# Side-chain swaps in a minibinder against a YchJ-like protein

The target is the YchJ-like middle NTF2-like domain-containing protein from Rheinheimera.

Target sequence: MNCYCGKPGRYQDCCQPCHTGQSPAQTAEQLMRSRFSAYVLQLVPYIADTYYPAIQSADALAEISAFAGNARFLALLVLAAGDTPTVNPAQFPLLRPDSLAVNSAVFSYVHFKVWFLSADKLHLLEEHSRFVRIDGHWHYVDGVLLPHPVLKIGRNDLCPCGSGKKFKACPPHWLNHQPAPARPPR

Starting binder: MKIYKKLKSFKSPKEALKYLKELERKVESGEINYDDFSEEEKNEIDQLFPLIGFLEGNLIAILPQ

In silico complex, binder last:
Amino acid sequence: MNCYCGKPGRYQDCCQPCHTGQSPAQTAEQLMRSRFSAYVLQLVPYIADTYYPAIQSADALAEISAFAGNARFLALLVLAAGDTPTVNPAQFPLLRPDSLAVNSAVFSYVHFKVWFLSADKLHLLEEHSRFVRIDGHWHYVDGVLLPHPVLKIGRNDLCPCGSGKKFKACPPHWLNHQPAPARPPR
Amino acid sequence: MKIYKKLKSFKSPKEALKYLKELERKVESGEINYDDFSEEEKNEIDQLFPLIGFLEGNLIAILPQ
């Protein structure tokens, strides 16, 4: 059994210590994986608190809750993580790496893919994300989103999780499997 | 990519997000009819509207195609 984030091991030994505050995320990758698990579990305060700056607006919290509640998350794949930007740094929308605010900041980067279902359509969220460590804690700052077409999936189609089951019958814990490749729309 | 192009045209990520949220409101209320969008625009709407909650904290730059 894998954690919701896809790493081997139980949730209790992977993302749960981040969620409870027992052990804060030690890397940007760990933070990103813990945020994915928080979306699966709809831990809205954790998601809001791990943005930089933290989200406190009631309207913004409601939007976060709506995304987490309306999506059926299928898989997370981390393609790269580390201190080196995964895209041209000038493409990040908020900060340049060499700004004056950066002198005390430590940045790290994650390139990831997330598959989720919304309104019975398959979505692929691909992002080159930037994270900052401030006072020993990692936060999600911004990212560069790569667009992907949304694909229809029928109830009797094979579930994209790779379980071999029909979409309508796939068990919730399939998050521990790699997704099937997306098919183009007809 | 008319909607993505429009989002990229804003000078600030906050203004782009405000535009996207207003577009969602108009479509949901029926002020704008979803069926009147082109097939490309419908796919863009389907990509973006579920992600508003993900985008709320920080607007993500959208790369050119």

All structures and outcomes here come from computation, and none has been measured at the bench.

## The third helix and the tail

Problem: The starting binder is the first parent, the design to beat. Its Leu51, in helix 3, rests against target Phe67, Phe116 and Leu125. Is predicted binding worse or better with Leu51→Ala?

Solution: Far worse. The design has no reliable bound position. Alanine is probably too short to fill this hydrophobic site, so leucine stays.

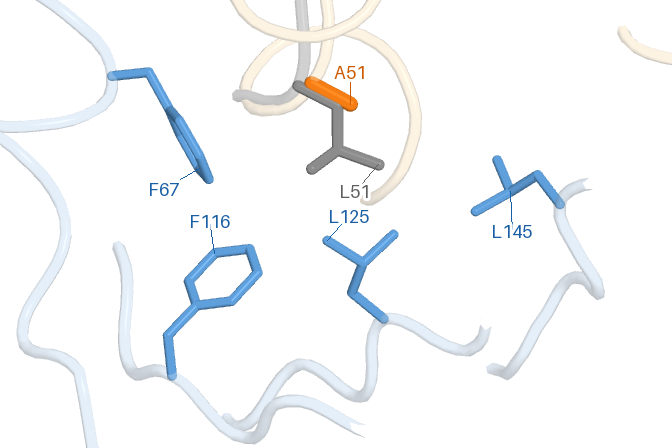
Leu51→Ala overlaid on the parent's pose, with the old side chain gray, the new one orange, and target Phe67, Phe116 and Leu125 blue. Throughout, dashed lines are the polar contacts of just the one model drawn; the text counts only contacts that most of the models share.

Problem: Binder Asp46, also in helix 3, forms a salt bridge with target Lys121 and touches Val150. Is the Asp46→Met design predicted to be a stronger binder than the parent, or a weaker one?

Solution: A weaker one, and its placement is uncertain. Neutral methionine cannot pair with the lysine's charge, which may explain the loss.

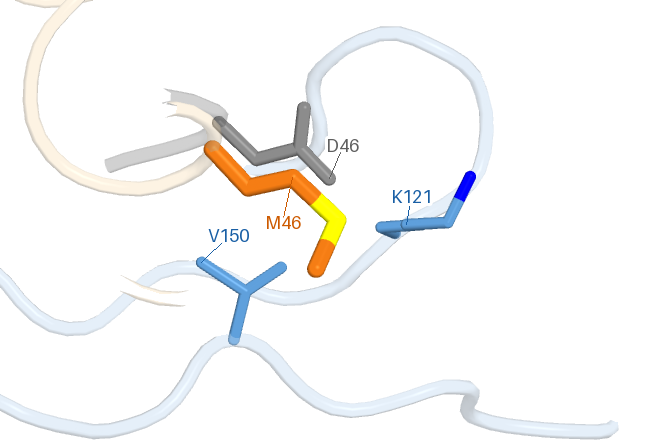
Asp46→Met beside target Lys121 and Val150.

Problem: Ile60, in the binder's tail after helix 3, lies against target Gly143. Does Ile60→Lys hurt or help modelled binding?

Solution: It hurts badly, and no convincing complex emerges. Glycine leaves the target's strand open to close packing, and a charged lysine is plausibly a poor cover for it.

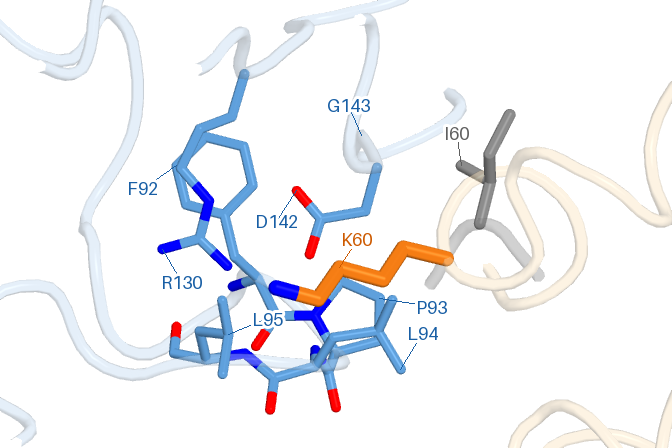
Ile60→Lys overlaid on the parent's pose, near target Pro93, Arg130, Asp142 and Gly143.

Problem: Binder Asn43, in helix 3, touches target Pro149 and hydrogen-bonds to the backbone of Val150. Is computed binding worse or better with Asn43→Gly?

Solution: Worse, with no dependable pose. Glycine has no amide side chain to offer the target's backbone, and it may also loosen the helix.

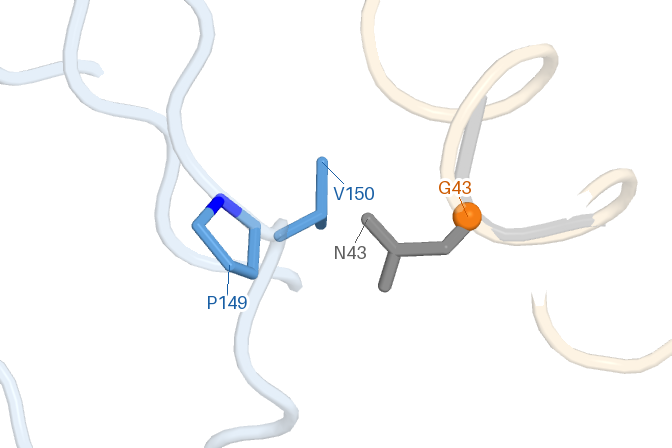
Asn43→Gly overlaid on the parent's pose, beside target Pro149 and Val150.

Problem: The parent still has Asn43 against target Pro149 and Val150. Should we expect a stronger or a weaker binder from Asn43→Phe?

Solution: A weaker one is predicted, again without a settled position. Since removing and enlarging the side chain both cost something, asparagine's hydrogen bond probably matters more than bulk.

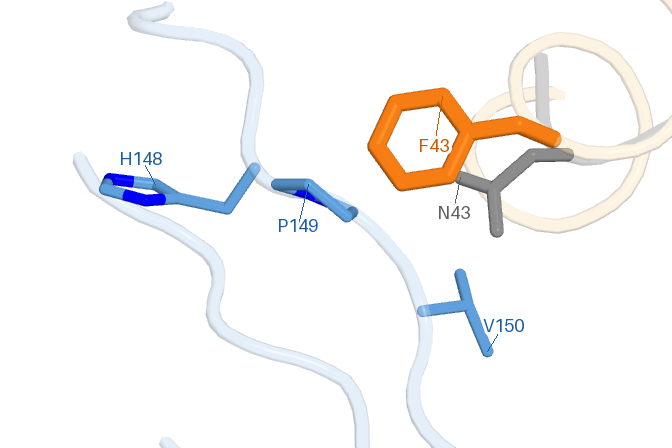
Asn43→Phe overlaid on the parent's pose, with target His148, Pro149 and Val150.

Problem: Binder Phe54, late in helix 3, sits among target Phe67, Leu125, Glu127 and Tyr140, and its backbone hydrogen-bonds to target Tyr51. Does Phe54→Asp hurt or help predicted binding?

Solution: It hurts greatly, leaving no trustworthy contacts to inspect. Aspartate likely gives up the ring's packing while bringing a negative charge close to target Glu127.

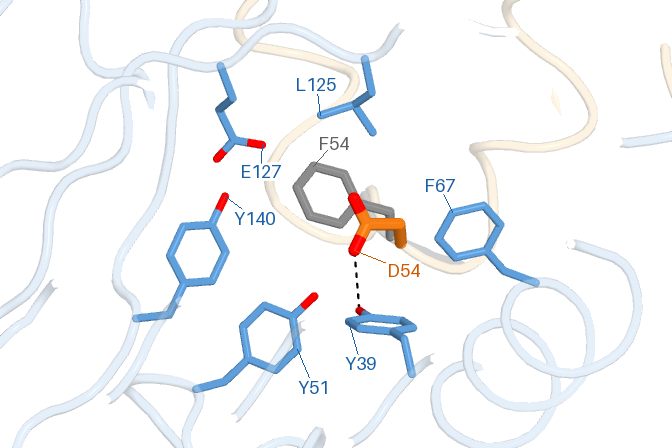
Phe54→Asp among target Phe67, Leu125, Glu127 and Tyr140.

Problem: Ile62, in the binder's tail, only grazes target Leu145 and Pro147. Is modelled binding worse or better with Ile62→Pro?

Solution: Far worse, with no clear docking position. Such light contacts hardly explain the loss. However, neighboring binder Ala61 makes backbone hydrogen bonds with target Gly143 and Leu145, and proline's rigid ring may distort that pairing.

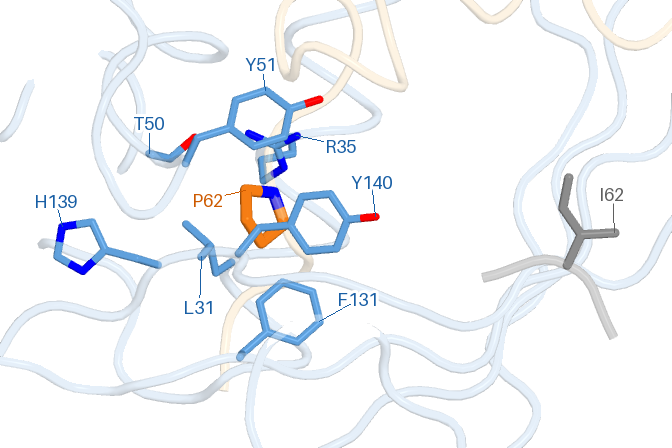
Ile62→Pro overlaid on the parent's pose, with target Tyr51, Phe131, His139 and Tyr140.

Problem: Return to binder Leu51 and its target neighbors Phe67, Phe116 and Leu125. Which better describes the prediction for Leu51→Tyr: a stronger binder than the parent, or a weaker one?

Solution: A much weaker one, which cannot be placed with confidence. With alanine also disfavored, the site appears to need a nonpolar side chain of about leucine's size.

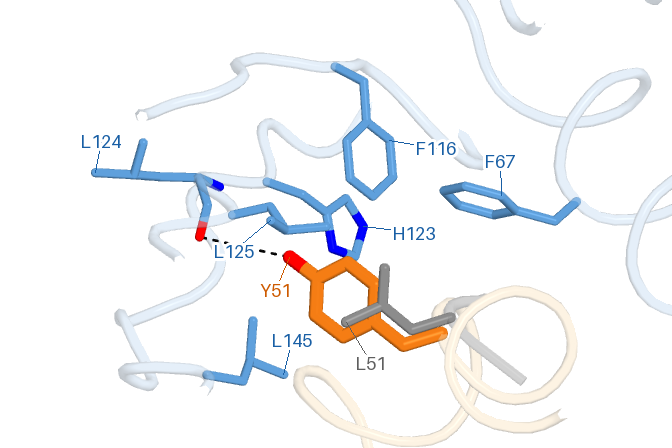
Leu51→Tyr among target Phe67, Phe116, His123 and Leu125.

Problem: Binder Gln47, in helix 3, hydrogen-bonds to the backbone of target His148 and leans on His148 and Val150. Does Gln47→His hurt or help computed binding?

Solution: It helps, and this design becomes the parent. His47 keeps the contact with target Val150 but trades His148 for packing and a hydrogen bond with His123. The ring may suit this spot by offering both a flat face and a polar edge.

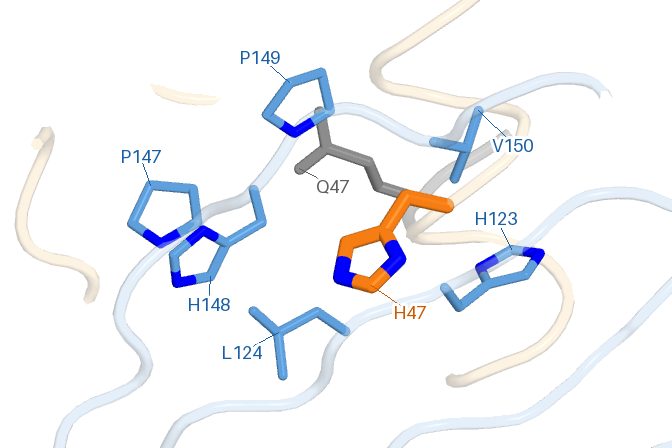
Gln47→His with target His123, His148 and Val150.

## The loop leaving the third helix

Problem: Binder Glu56 lies against Ala60 and Glu63 on a target helix. Is predicted binding worse or better with Glu56→Gln?

Solution: Better, and the swap is carried forward. Gln56 retains both contacts and hydrogen-bonds to target Glu63, although binder Asn58 loses touch with target Asp142. The likely gain is relief of repulsion between neighboring acids, with little change in shape.

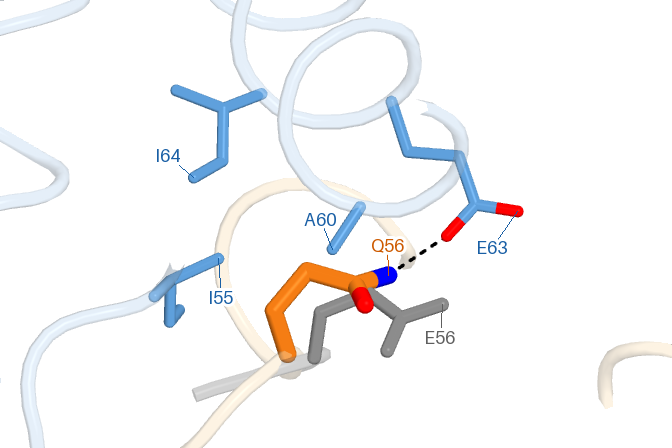
Glu56→Gln beside target Ile55, Ala60, Glu63 and Ile64.

Problem: In this parent, loop residue Leu59 touches target Pro93. Is the Leu59→Phe design expected to bind more strongly or more weakly?

Solution: More strongly, by prediction, so it becomes the parent. Phe59 itself only brushes target Gly143. Binder Lys21 now meets target Glu63 and binder Asn58 regains target Asp142, while binder Ala61 loses its backbone bond to Gly143. These scattered shifts do not clearly explain the gain.

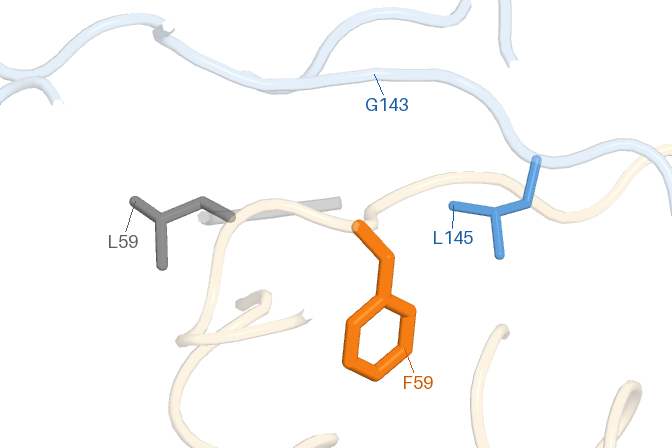
Leu59→Phe, with the old binder overlaid on the new pose, near target Gly143 and Leu145.

## Across the binder's helices

Problem: Binder Tyr4, in helix 1, rests on target Pro147. Binder Asn43 touches target Pro149 and Val150 and bonds to the latter's backbone. Does Tyr4→His + Asn43→Phe hurt or help modelled binding?

Solution: It hurts severely, giving no credible pose, and the parent stays. Asn43→Phe was already unfavorable in an earlier parent, and the smaller histidine may cover target Pro147 less well. Tyr4→His is not tested alone, so its share is unknown.

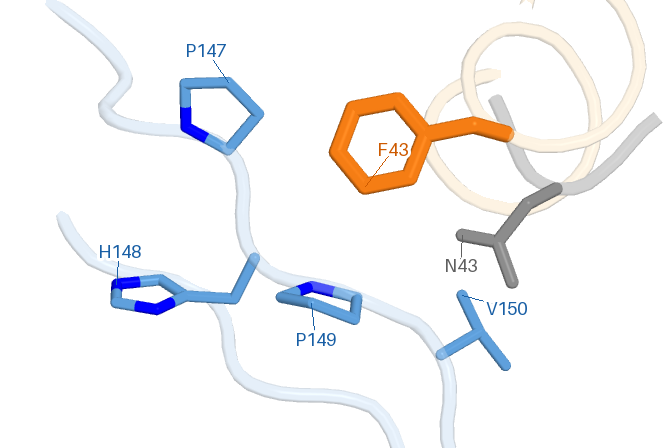
Asn43→Phe with target Pro147, His148, Pro149 and Val150.

Problem: Binder Glu24, in helix 2, has no steady target contact. Binder Phe54 is surrounded by target Tyr39, Phe67, Leu125, Glu127 and Tyr140. Is Glu24→Arg + Phe54→Tyr predicted to give a stronger binder or a weaker one?

Solution: A stronger one, and both swaps are kept. Arg24 forms a salt bridge with target Glu63, while binder Lys21 loses its own bridge there and binder Gln56 leaves target Tyr51. Tyr54 preserves the ring's contacts and adds hydrogen bonds to target Glu127 and Tyr140. Either swap could supply the gain, and this design cannot separate them.

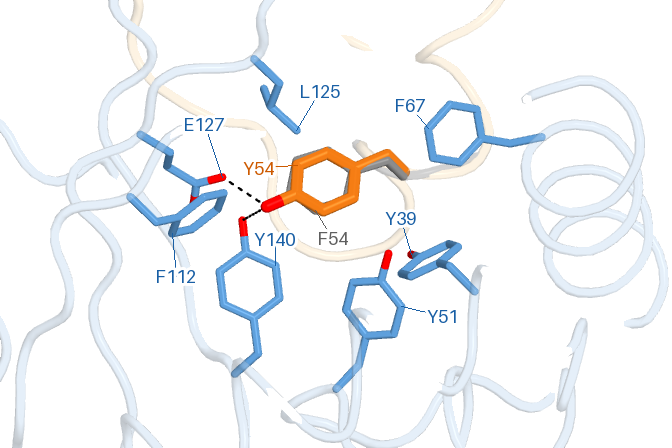
Phe54→Tyr among target Tyr39, Phe67, Leu125, Glu127 and Tyr140.

Problem: Binder Ile52, in helix 3, touches target Glu63. Is computed binding worse or better with Ile52→Phe?

Solution: Worse, so isoleucine stays. Phe52 still touches only Glu63. Binder Ile60 gains target Tyr140, but binder Gln56 loses target Ala60 and Ile64. The larger ring may nudge the loop off the target helix.

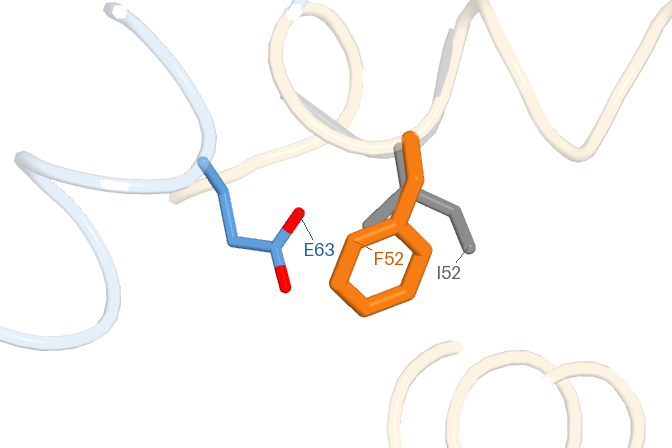
Ile52→Phe beside target Glu63.

Problem: Binder Asp46 still pairs with target Lys121. Does Asp46→His hurt or help predicted binding?

Solution: It hurts, and the swap is dropped. His46 touches target Val150, but the salt bridge is gone. Despite some new packing elsewhere, binder Asn43 and His47 also lose their hydrogen bonds to the target. Together with the methionine result, this suggests that the negative charge matters.

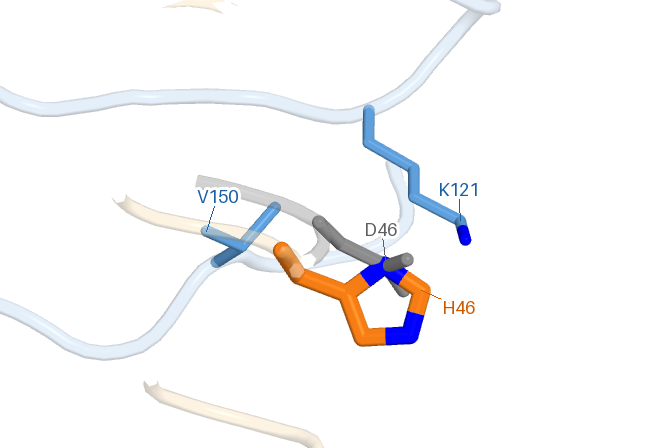
Asp46→His beside target Lys121 and Val150.

Problem: Binder Ile52 touches target Glu63, and its helix neighbor Gly53 skims target Tyr51, Glu63, Ile64 and Phe67. Is Ile52→Phe + Gly53→Asn modelled as a stronger binder than the parent, or a weaker one?

Solution: A much weaker one. Phe52 stays on target Glu63, Asn53 presses against Glu63 and Phe67, and binder Leu63 gains target Leu146. Ile52→Phe alone costs less in the same parent, so Asn53 appears to add to the harm, perhaps by crowding a tight gap between helices.

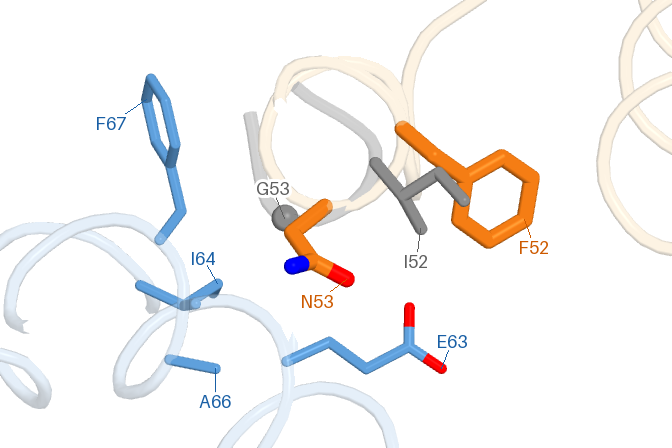
Ile52→Phe + Gly53→Asn with target Glu63, Ile64, Ala66 and Phe67.

## The whole interface

The best design carries Glu24→Arg + Gln47→His + Phe54→Tyr + Glu56→Gln + Leu59→Phe. It is predicted to bind far better than the starting binder, with a confidently modelled interface.

Final binder: MKIYKKLKSFKSPKEALKYLKELRRKVESGEINYDDFSEEEKNEIDHLFPLIGYLQGNFIAILPQ

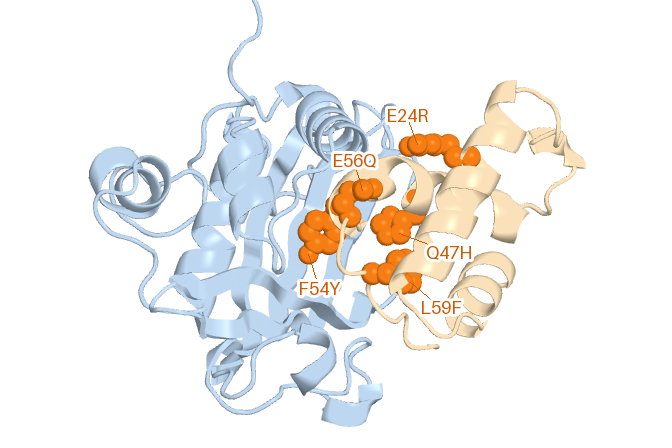
The final complex, with the target pale blue, the binder pale orange and the side chains that differ from the start as orange spheres.

The predictions favor a binder anchored by helix 3. Position 51 needs a leucine-sized nonpolar side chain against target Phe67, Phe116 and Leu125. Position 54 needs an aromatic ring, with tyrosine able to hydrogen-bond to target Glu127 and Tyr140. Earlier in the helix, the preferred partners are polar: Asn43 for the backbone of target Val150, Asp46 for target Lys121 and His47 for target His123.

Near target Glu63, the models prefer neutral glutamine to an acid at binder position 56, and they favor Arg24 when it comes with Tyr54. In the binder's tail, they favor isoleucine at 60 and 62, a backbone free to pair with the target's strand and, for unclear reasons, Phe59. They argue against lysine at 60, proline at 62, aspartate at 54 and added bulk at 52, especially together with a side chain at 53.